A surface that mixes nonpolar side chains, charged groups and exposed backbone poses a chemical problem: a partner has to cover the greasy parts without leaving polar groups buried and unpaired. Here that surface belonged to a sensor histidine kinase from Actinomycetes, and the partner was a helical minibinder of 79 residues. No binding was measured; every structure and effect described came from a predictive model.

Target sequence: EIRELARGLHPSVLSERGLVKALEALVLSAAVPVDLQTEDGPGPDLPEPIGAAAYYVVAEGLANTHKHAGASRVVIRTSTEGETLVVEVFDDGVGGADQEGSGLRGLADRVEALGGTLALESPVGGGTRLVARVPLA

Starting binder: SLREELEELIEELAKEYNLNEISVFIALAFIDTILSIKDKSRRKKVYKFVDRRLKKRFPEEEYKELAKVLYAIFKRLNQ

This is the structural model for those sequences.
Amino acid sequence: EIRELARGLHPSVLSERGLVKALEALVLSAAVPVDLQTEDGPGPDLPEPIGAAAYYVVAEGLANTHKHAGASRVVIRTSTEGETLVVEVFDDGVGGADQEGSGLRGLADRVEALGGTLALESPVGGGTRLVARVPLA
Amino acid sequence: SLREELEELIEELAKEYNLNEISVFIALAFIDTILSIKDKSRRKKVYKFVDRRLKKRFPEEEYKELAKVLYAIFKRLNQ
């Protein structure tokens, strides 16, 4: 099951309070310090499916960080490049993450259904970087 | 499953303490964080780290109820 929080997460958190507030709540439960950079990100009028996809990209990136000891810090960045939302999660851990995990496959399918892409770069010893690009139109 | 048991625990405690939606979300995210960690000693350090962060970020009135939920989750999982 893709990181859906069916019992406790109300979809209105993602659409009414904006993605930034939802991400701040996620960061509060993280196992390591997180640098959340949202200054260049989209405003509160983000379509709900796109906001949900961005949220789950961050959640999956954090889950990957937590599975592997070794990261001392995570950077989460949201930005808008033209009419594309870019969501990036980077940790400074040991790397070696496997994109074939069922969580990442399901997430990639969801992002692709929105016209976007999901990429993972996780060379051994080089940390892990998860990047989603989702069209805003 | 253990995840389902923890989710049910959060639902019960959220009603008992009248937690707002953001606090419920924080608790659910904490399940994901702790379940991602297999080592019991590391889970304890992470629990303390998260608890300390929440104490600094929230007024005492909000922190107290959320802290009870996080502790319940940690104890249930780390047995």
């Amino acid at each position: 099951e893709i990181r859906e929080l069916a019992r406790g997460l109300h979809p209105s958190v993602l659409s009414e309070r904006g993605l930034v507030k939802a991400l701040e709540a996620l960061v509060l439960s993280a196992a390591v310090p997180v640098d959340l950079q949202t200054e260049d990100g989209p405003g509160p009028d983000l379509p709900e499916p796109i906001g949900a996809a961005a949220y789950y990209v961050v959640a999956e990136g954090l889950a990957n960080t937590h599975k592997h000891a070794g990261a001392s810090r995570v950077v989460i960045r949201t930005s808008t490049e033209g009419e594309t939302l870019v969501v990036e999660v980077f940790d400074d851990g040991v790397g070696g993450a496997d994109q074939e995990g069922s969580g990442l496959r399901g997430l990639a399918d969801r992002v692709e259904a929105l016209g976007g892409t999901l990429a993972l770069e996780s060379p051994v010893g080089g940390g892990t970087r998860l990047v989603a690009r989702v069209p805003l139109a | 499953s253990l995840r389902e048991e923890l989710e049910e625990l959060i639902e019960e405690l959220a009603k008992e303490y009248n937690l707002n939606e953001i606090s419920v979300f924080i608790a659910l995210a904490f399940i994901d964080t702790i379940l991602s960690i297999k080592d019991k000693s590391r889970r304890k350090k992470v629990y303390k780290f998260v608890d300390r962060r929440l104490k600094k970020r929230f007024p005492e009135e909000e922190y107290k109820e959320l802290a009870k939920v996080l502790y319940a989750i940690f104890k249930r999982l780390n047995q």

Each candidate made its replacements in the binder on the running best, which at first was the starting design.

## Candidate 1: E21->D, L54->N

Binder E21 grazed target H10, S12, V13 and R17, while binder L54 rested on target L28. This variant seemed, in the model, to bind more strongly than the start, and it became the running best.

D21 lay against target V13 and formed a salt bridge with R17, despite the like charge of E16 nearby. N54 only brushed target L28. The shorter acid probably met the arginine better, though neither replacement was tested alone.

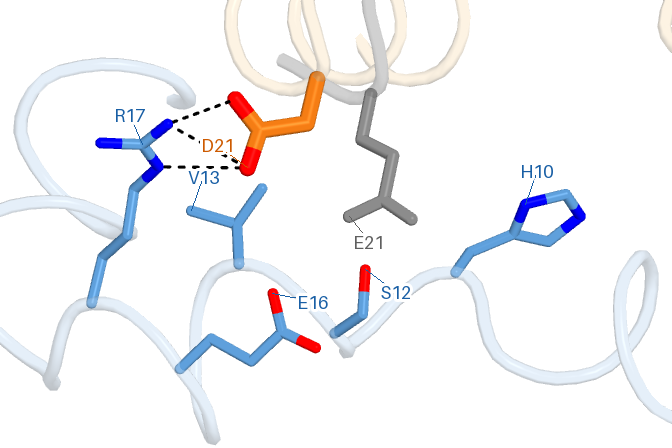
E21->D beside target H10, S12, V13, E16 and R17, with the old side chain gray, the new one orange and target residues blue. The close-ups each come from a single predicted structure, whose polar contacts are dashed; a bond that most other predictions lack is treated as absent in the text.

## Candidate 2: R42->H, F49->M, R53->V

Binder R42 hydrogen-bonded to the backbone of target H66, and F49 covered target A31, V32 and P33. Binder R53 bonded to the target backbone at V27, L28, A30 and V32. The predicted effect was much weaker binding, and the replacements were dropped.

The model could not place this binder reliably. A valine side chain cannot donate hydrogen bonds to backbone carbonyls, a plausible cause, although the other replacements may have contributed.

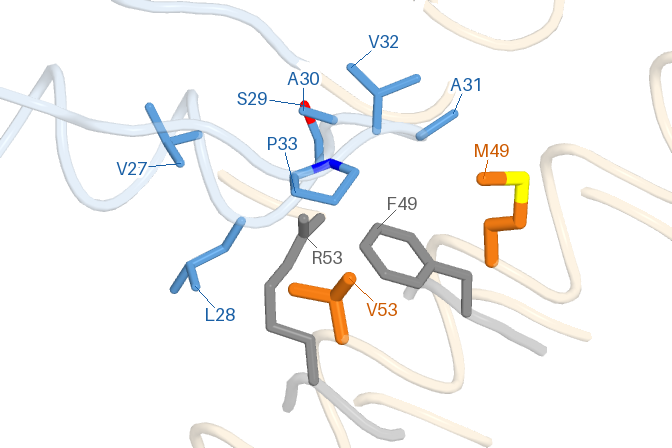
R53->V and F49->M beside target V27 through P33.

## Candidate 3: A29->N, S36->E

Binder A29 made faint contact with target L26 and S29, and binder S36 sat against target H66. With these replacements, binding rose, per the model, and both were kept.

N29 hydrogen-bonded to target H10 and Y55 while leaning on L26. E36 reached across target A63, H66 and K67. The small amide apparently found polar partners that alanine could not use.

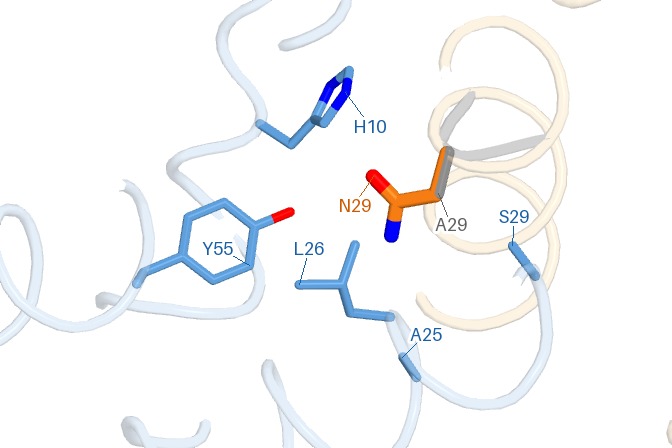
A29->N among target H10, A25, L26, S29 and Y55.

## Candidate 4: F30->I, V46->I

Binder F30 scarcely met target S29, and binder V46 rested on target A31. The predicted outcome for engagement of the target was a large loss, so the running best stood.

No dependable pose emerged, and the old contacts did not explain why. F30 may have supported the binder's own fold, or isoleucine may have crowded position 46.

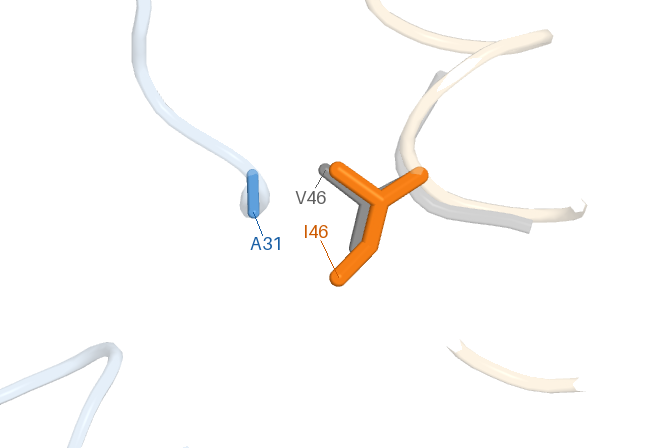
V46->I next to target A31.

## Candidate 5: E36->S, V50->I, R53->K

Binder E36 lay along target A63, H66 and K67, and V50 touched target S29. Binder R53 bonded to the target backbone at V27, A30 and V32. Carrying these replacements, the modelled complex appeared about as stable as the running best, which was retained.

S36 kept only slight contact, while I50 extended to target A30. K53 preserved the bonds to target V27 and A30, suggesting that lysine could do the essential work of arginine.

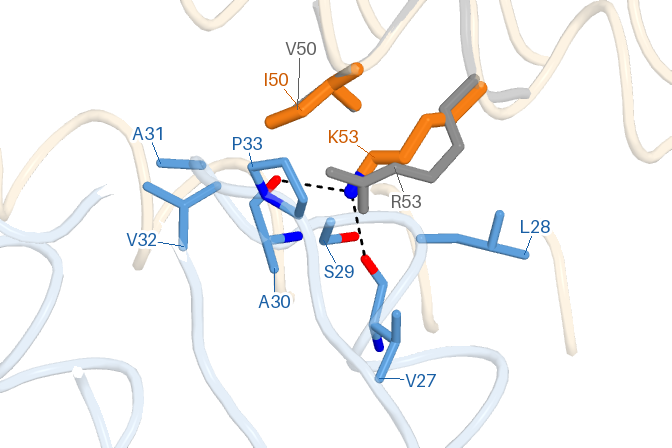
R53->K and V50->I beside target V27 through P33.

## Candidate 6: N29->W, F30->L

Binder N29 bonded to target H10 and Y55, whereas F30 only skimmed target S29. The main point about this pair was that it greatly weakened the predicted interaction, and it was discarded.

The binder's position became uncertain. Tryptophan was probably too large for the space asparagine had occupied, though losing F30 could also have been responsible.

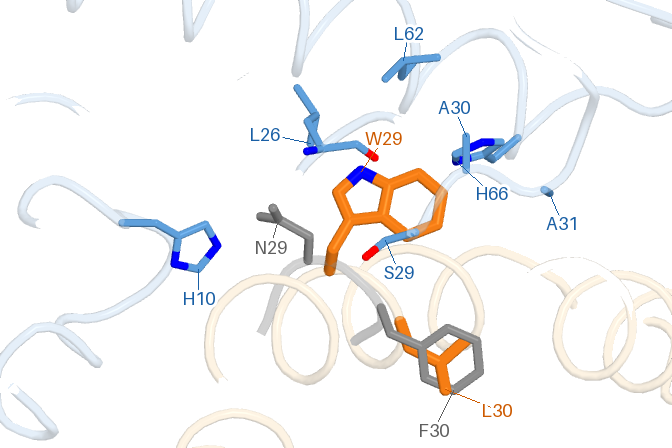
N29->W and F30->L, laid onto the earlier design's pose, near target H10, L26, S29 and H66.

## Candidate 7: E7->D, I37->M, V46->I

Binder E7 brushed target R7, I37 brushed target A31 and H66, and V46 sat on target A31. This variant seemed to bind far less strongly than the running best in the prediction, and it was set aside.

No convincing complex was found. V46->I had now appeared in two such candidates, which raised suspicion of crowding without isolating the cause.

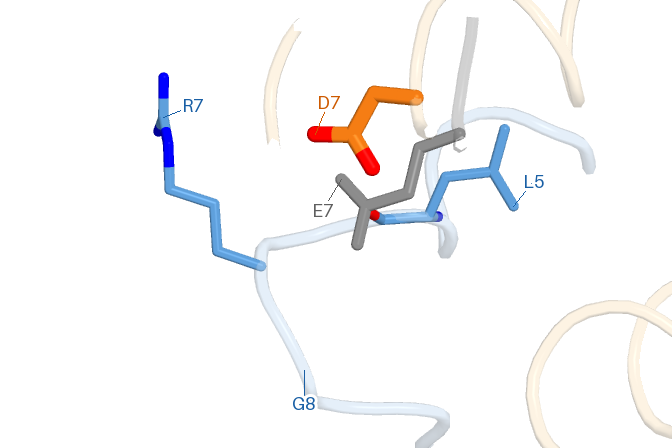
E7->D, laid onto the earlier design's pose, near target L5, R7 and G8.

## Candidate 8: F25->L, L28->A, R53->K

Binder F25 contacted target H10, V13, A22, A25 and Y55, and binder L28 touched target H10. Binder R53 held the target backbone at V27, A30 and V32. The expected effect was stronger binding, and this became the running best.

L25 settled against target G8, L9 and A25, binder A28 met target A6, and K53 kept the bonds to target V27 and A30. On the binder's first helix, I10 gained contact with target A6 and E11 formed a salt bridge with target R3. Smaller side chains may have let the target's N-terminal stretch sit closer, although the credit belonged to the set.

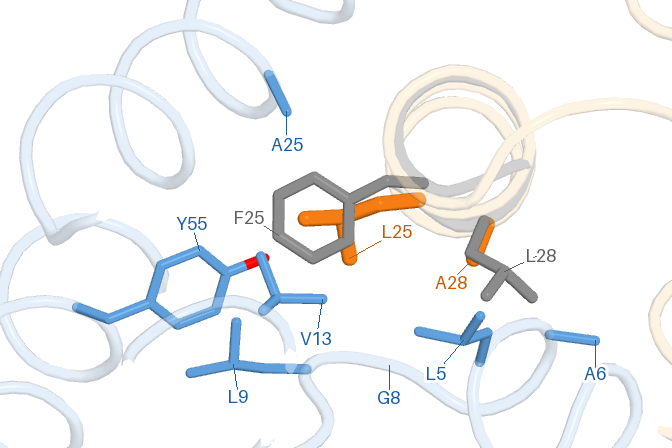
F25->L and L28->A among target L5, A6, G8, L9, V13, A25 and Y55.

## Candidate 9: L25->V, I26->M, N29->Y

Binder L25 lay on target G8, L9 and A25, and I26 on target A25 and L28. Binder N29 bonded to target Y55. Once these were replaced, binding dropped sharply, per the model, and the candidate was rejected.

The prediction gave no trustworthy arrangement. Three central side chains had changed shape together, and a bulky ring at position 29 was again a possible culprit.

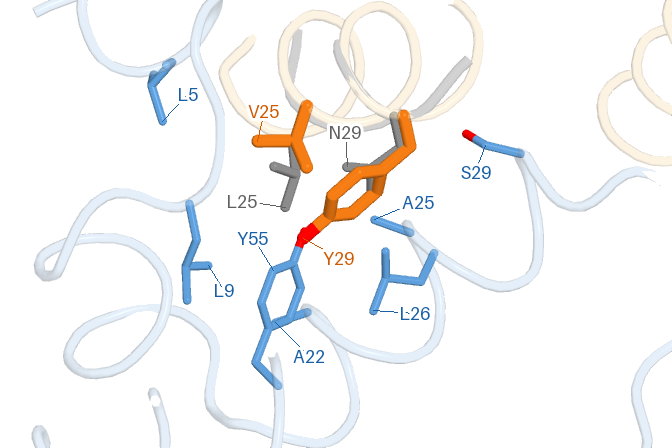
N29->Y and L25->V, laid onto the earlier design's pose, near target L9, A25, L26 and Y55.

## Candidate 10: V50->T, R57->E

Binder V50 rested on target S29. Binder R57 touched target L28 and formed a salt bridge with E24, close to K21. The computed outcome for engagement was a heavy loss, and neither replacement was kept.

With no reliable pose, the reason could only be inferred. Reversing the charge would have set an acid against target E24, while threonine made a nonpolar position polar.

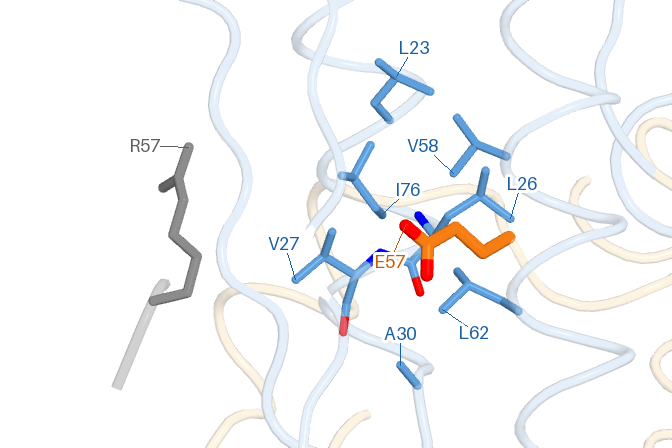
R57->E, laid onto the earlier design's pose, with target L23, L26, V27 and A30 among the residues drawn.

## Candidate 11: E7->W, V50->S

Binder E7 formed a salt bridge with target R7, and V50 lay against target S29. Carrying these replacements, the predicted complex appeared far less stable than the running best, which stayed in place.

The model settled on no clear binding mode. Tryptophan could not keep the salt bridge, and serine offered little nonpolar surface; either change might have mattered.

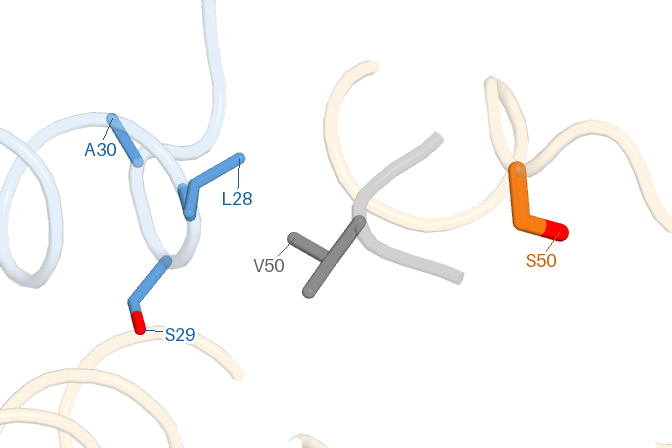
V50->S, laid onto the earlier design's pose, beside target L28, S29 and A30.

## Candidate 12: E11->D, A28->F

Binder E11 lay against target R3 and paired with its charge, while binder A28 touched target A6. These replacements left the predicted interaction essentially alone and were not adopted.

D11 kept the salt bridge, and F28 found no lasting partner. Packing against target L5, A6 and R7 loosened without evident cost, so this edge of the site seemed forgiving.

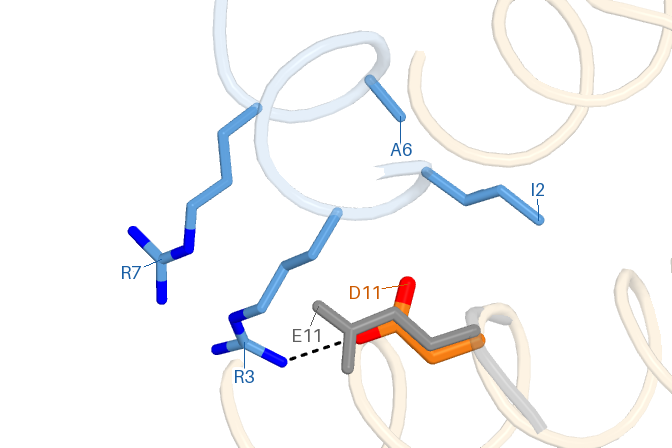
E11->D near target I2, R3, A6 and R7.

## Candidate 13: E36->D, N54->T

Binder E36 sat against target H66 and K67. Binder N54 touched target L28 and hydrogen-bonded to its backbone. The modelled variant seemed to bind about as strongly as the running best, which was retained.

D36 kept both neighbours, whereas T54 lost the hydrogen bond and only grazed target L28. That bond was perhaps dispensable, or offset by new contacts from binder D21 to target V13 and R17.

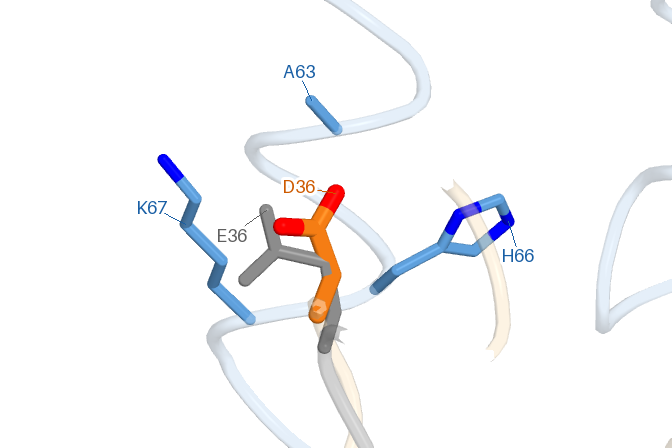
E36->D beside target A63, H66 and K67.

## Candidate 14: F49->M, N54->E

Binder F49 spanned target A31, V32 and P33, and N54 bonded to the backbone of target L28. The modelled effect was far weaker binding, and the pair was discarded.

M49 reached only target A31. E54 still touched target L28 but lost the hydrogen bond, and the salt bridge from binder E7 to target R7 disappeared. Since threonine had given up the same backbone bond without apparent harm, the missing aromatic cover or the added charge seemed the likelier cause.

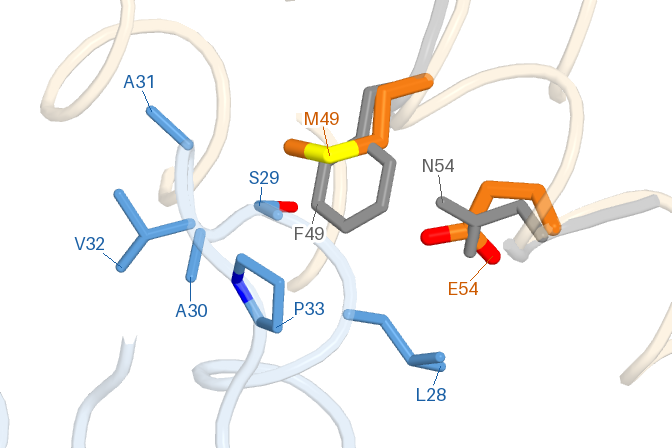
F49->M and N54->E beside target L28 through P33.

## Candidate 15: I26->V, V46->W

Binder I26 lay on target A25 and L28, with a backbone hydrogen bond to S29, and V46 rested on target A31. With both replaced, binding fell steeply, per the model, so the running best stood.

V26 preserved its contacts, and W46 even added a hydrogen bond to the backbone of target S29. However, binder T33 lost its packing on target A31, and binder E36 its packing on target H66. The large indole may have pushed these neighbours away.

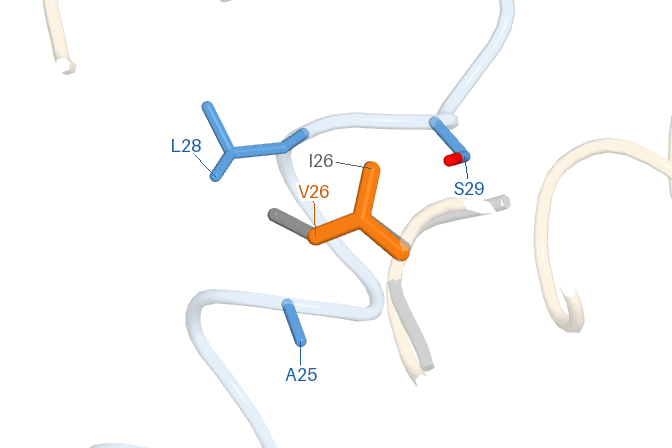
I26->V beside target A25, L28 and S29.

## Candidate 16: N29->M, F30->H

Binder N29 touched target L26 and bonded to Y55, while F30 hardly reached target S29. The predicted outcome for engagement was a large loss, and the candidate was dropped.

No secure placement was found. Methionine lacked the amide that had bonded to the target's tyrosine, and histidine may have disturbed the binder's internal packing.

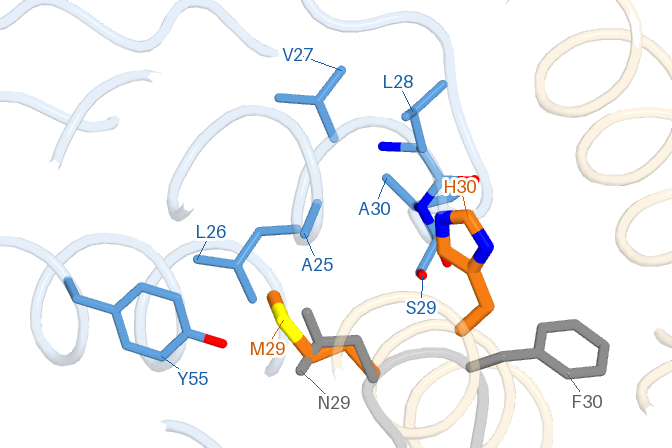
N29->M and F30->H, laid onto the earlier design's pose, near target A25 through A30 and Y55.

## Candidate 17: F30->H, T33->D

Binder F30 skimmed target S29. Binder T33 hydrogen-bonded to that residue's backbone and nestled against target A31 and H66. Carrying these replacements, the computed complex appeared much less stable than the running best, and they were not kept.

The pose was unresolved. Aspartate would have removed a hydroxyl donor and put a charge near target backbone carbonyls, but F30->H again prevented a clean attribution.

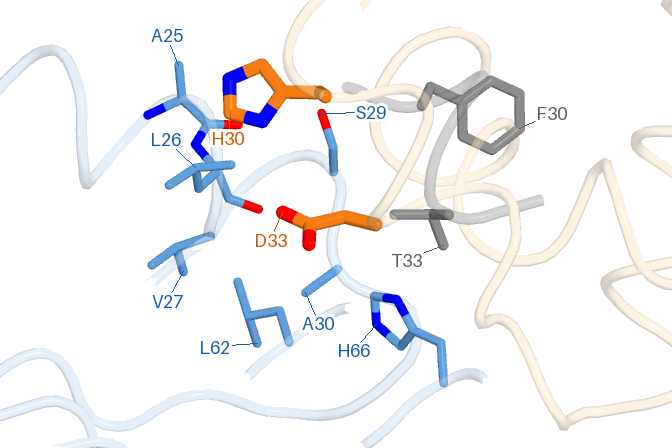
T33->D and F30->H, laid onto the earlier design's pose, near target L26, S29, A30 and H66.

## The resulting design

Candidate 8 was the overall best, carrying E21->D, F25->L, L28->A, A29->N, S36->E, R53->K and L54->N. It was predicted to bind far better than the start, with a confidently modelled interface.

Final binder: SLREELEELIEELAKEYNLNDISVLIAANFIDTILEIKDKSRRKKVYKFVDRKNKKRFPEEEYKELAKVLYAIFKRLNQ

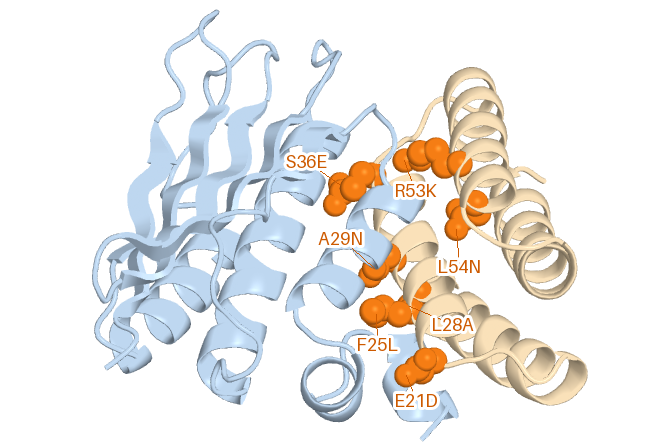
The whole final complex, with the target pale blue, the binder pale orange and the side chains that differ from the start as orange spheres.

## What the target asked of a binder

The predictions favored a close fit around target A25 through P33, supplied by the binder's second and third helices. In the binder, this meant aliphatic side chains at 25 and 26, a small amide at 29 facing target Y55, and threonine at 33 bonding to the target backbone. They also favored valine at 46, an aromatic ring at 49, valine or isoleucine at 50, and lysine or arginine at 53 to reach backbone carbonyls.

Around the rim, the favored design paired binder acids at 7, 11 and 21 with target R7, R3 and R17, and binder R57 with target E24. Binder positions 11, 28 and 36 tolerated some variation, and 54 accepted asparagine or threonine.

The predictions argued against larger side chains at binder positions 29 and 46, polar ones at 50, acids at 33, 54 or 57, and methionine at 49. Every candidate that replaced binder F30 also fared badly, despite its slight contact with the target. Because replacements always came in groups, each of these preferences remained an inference.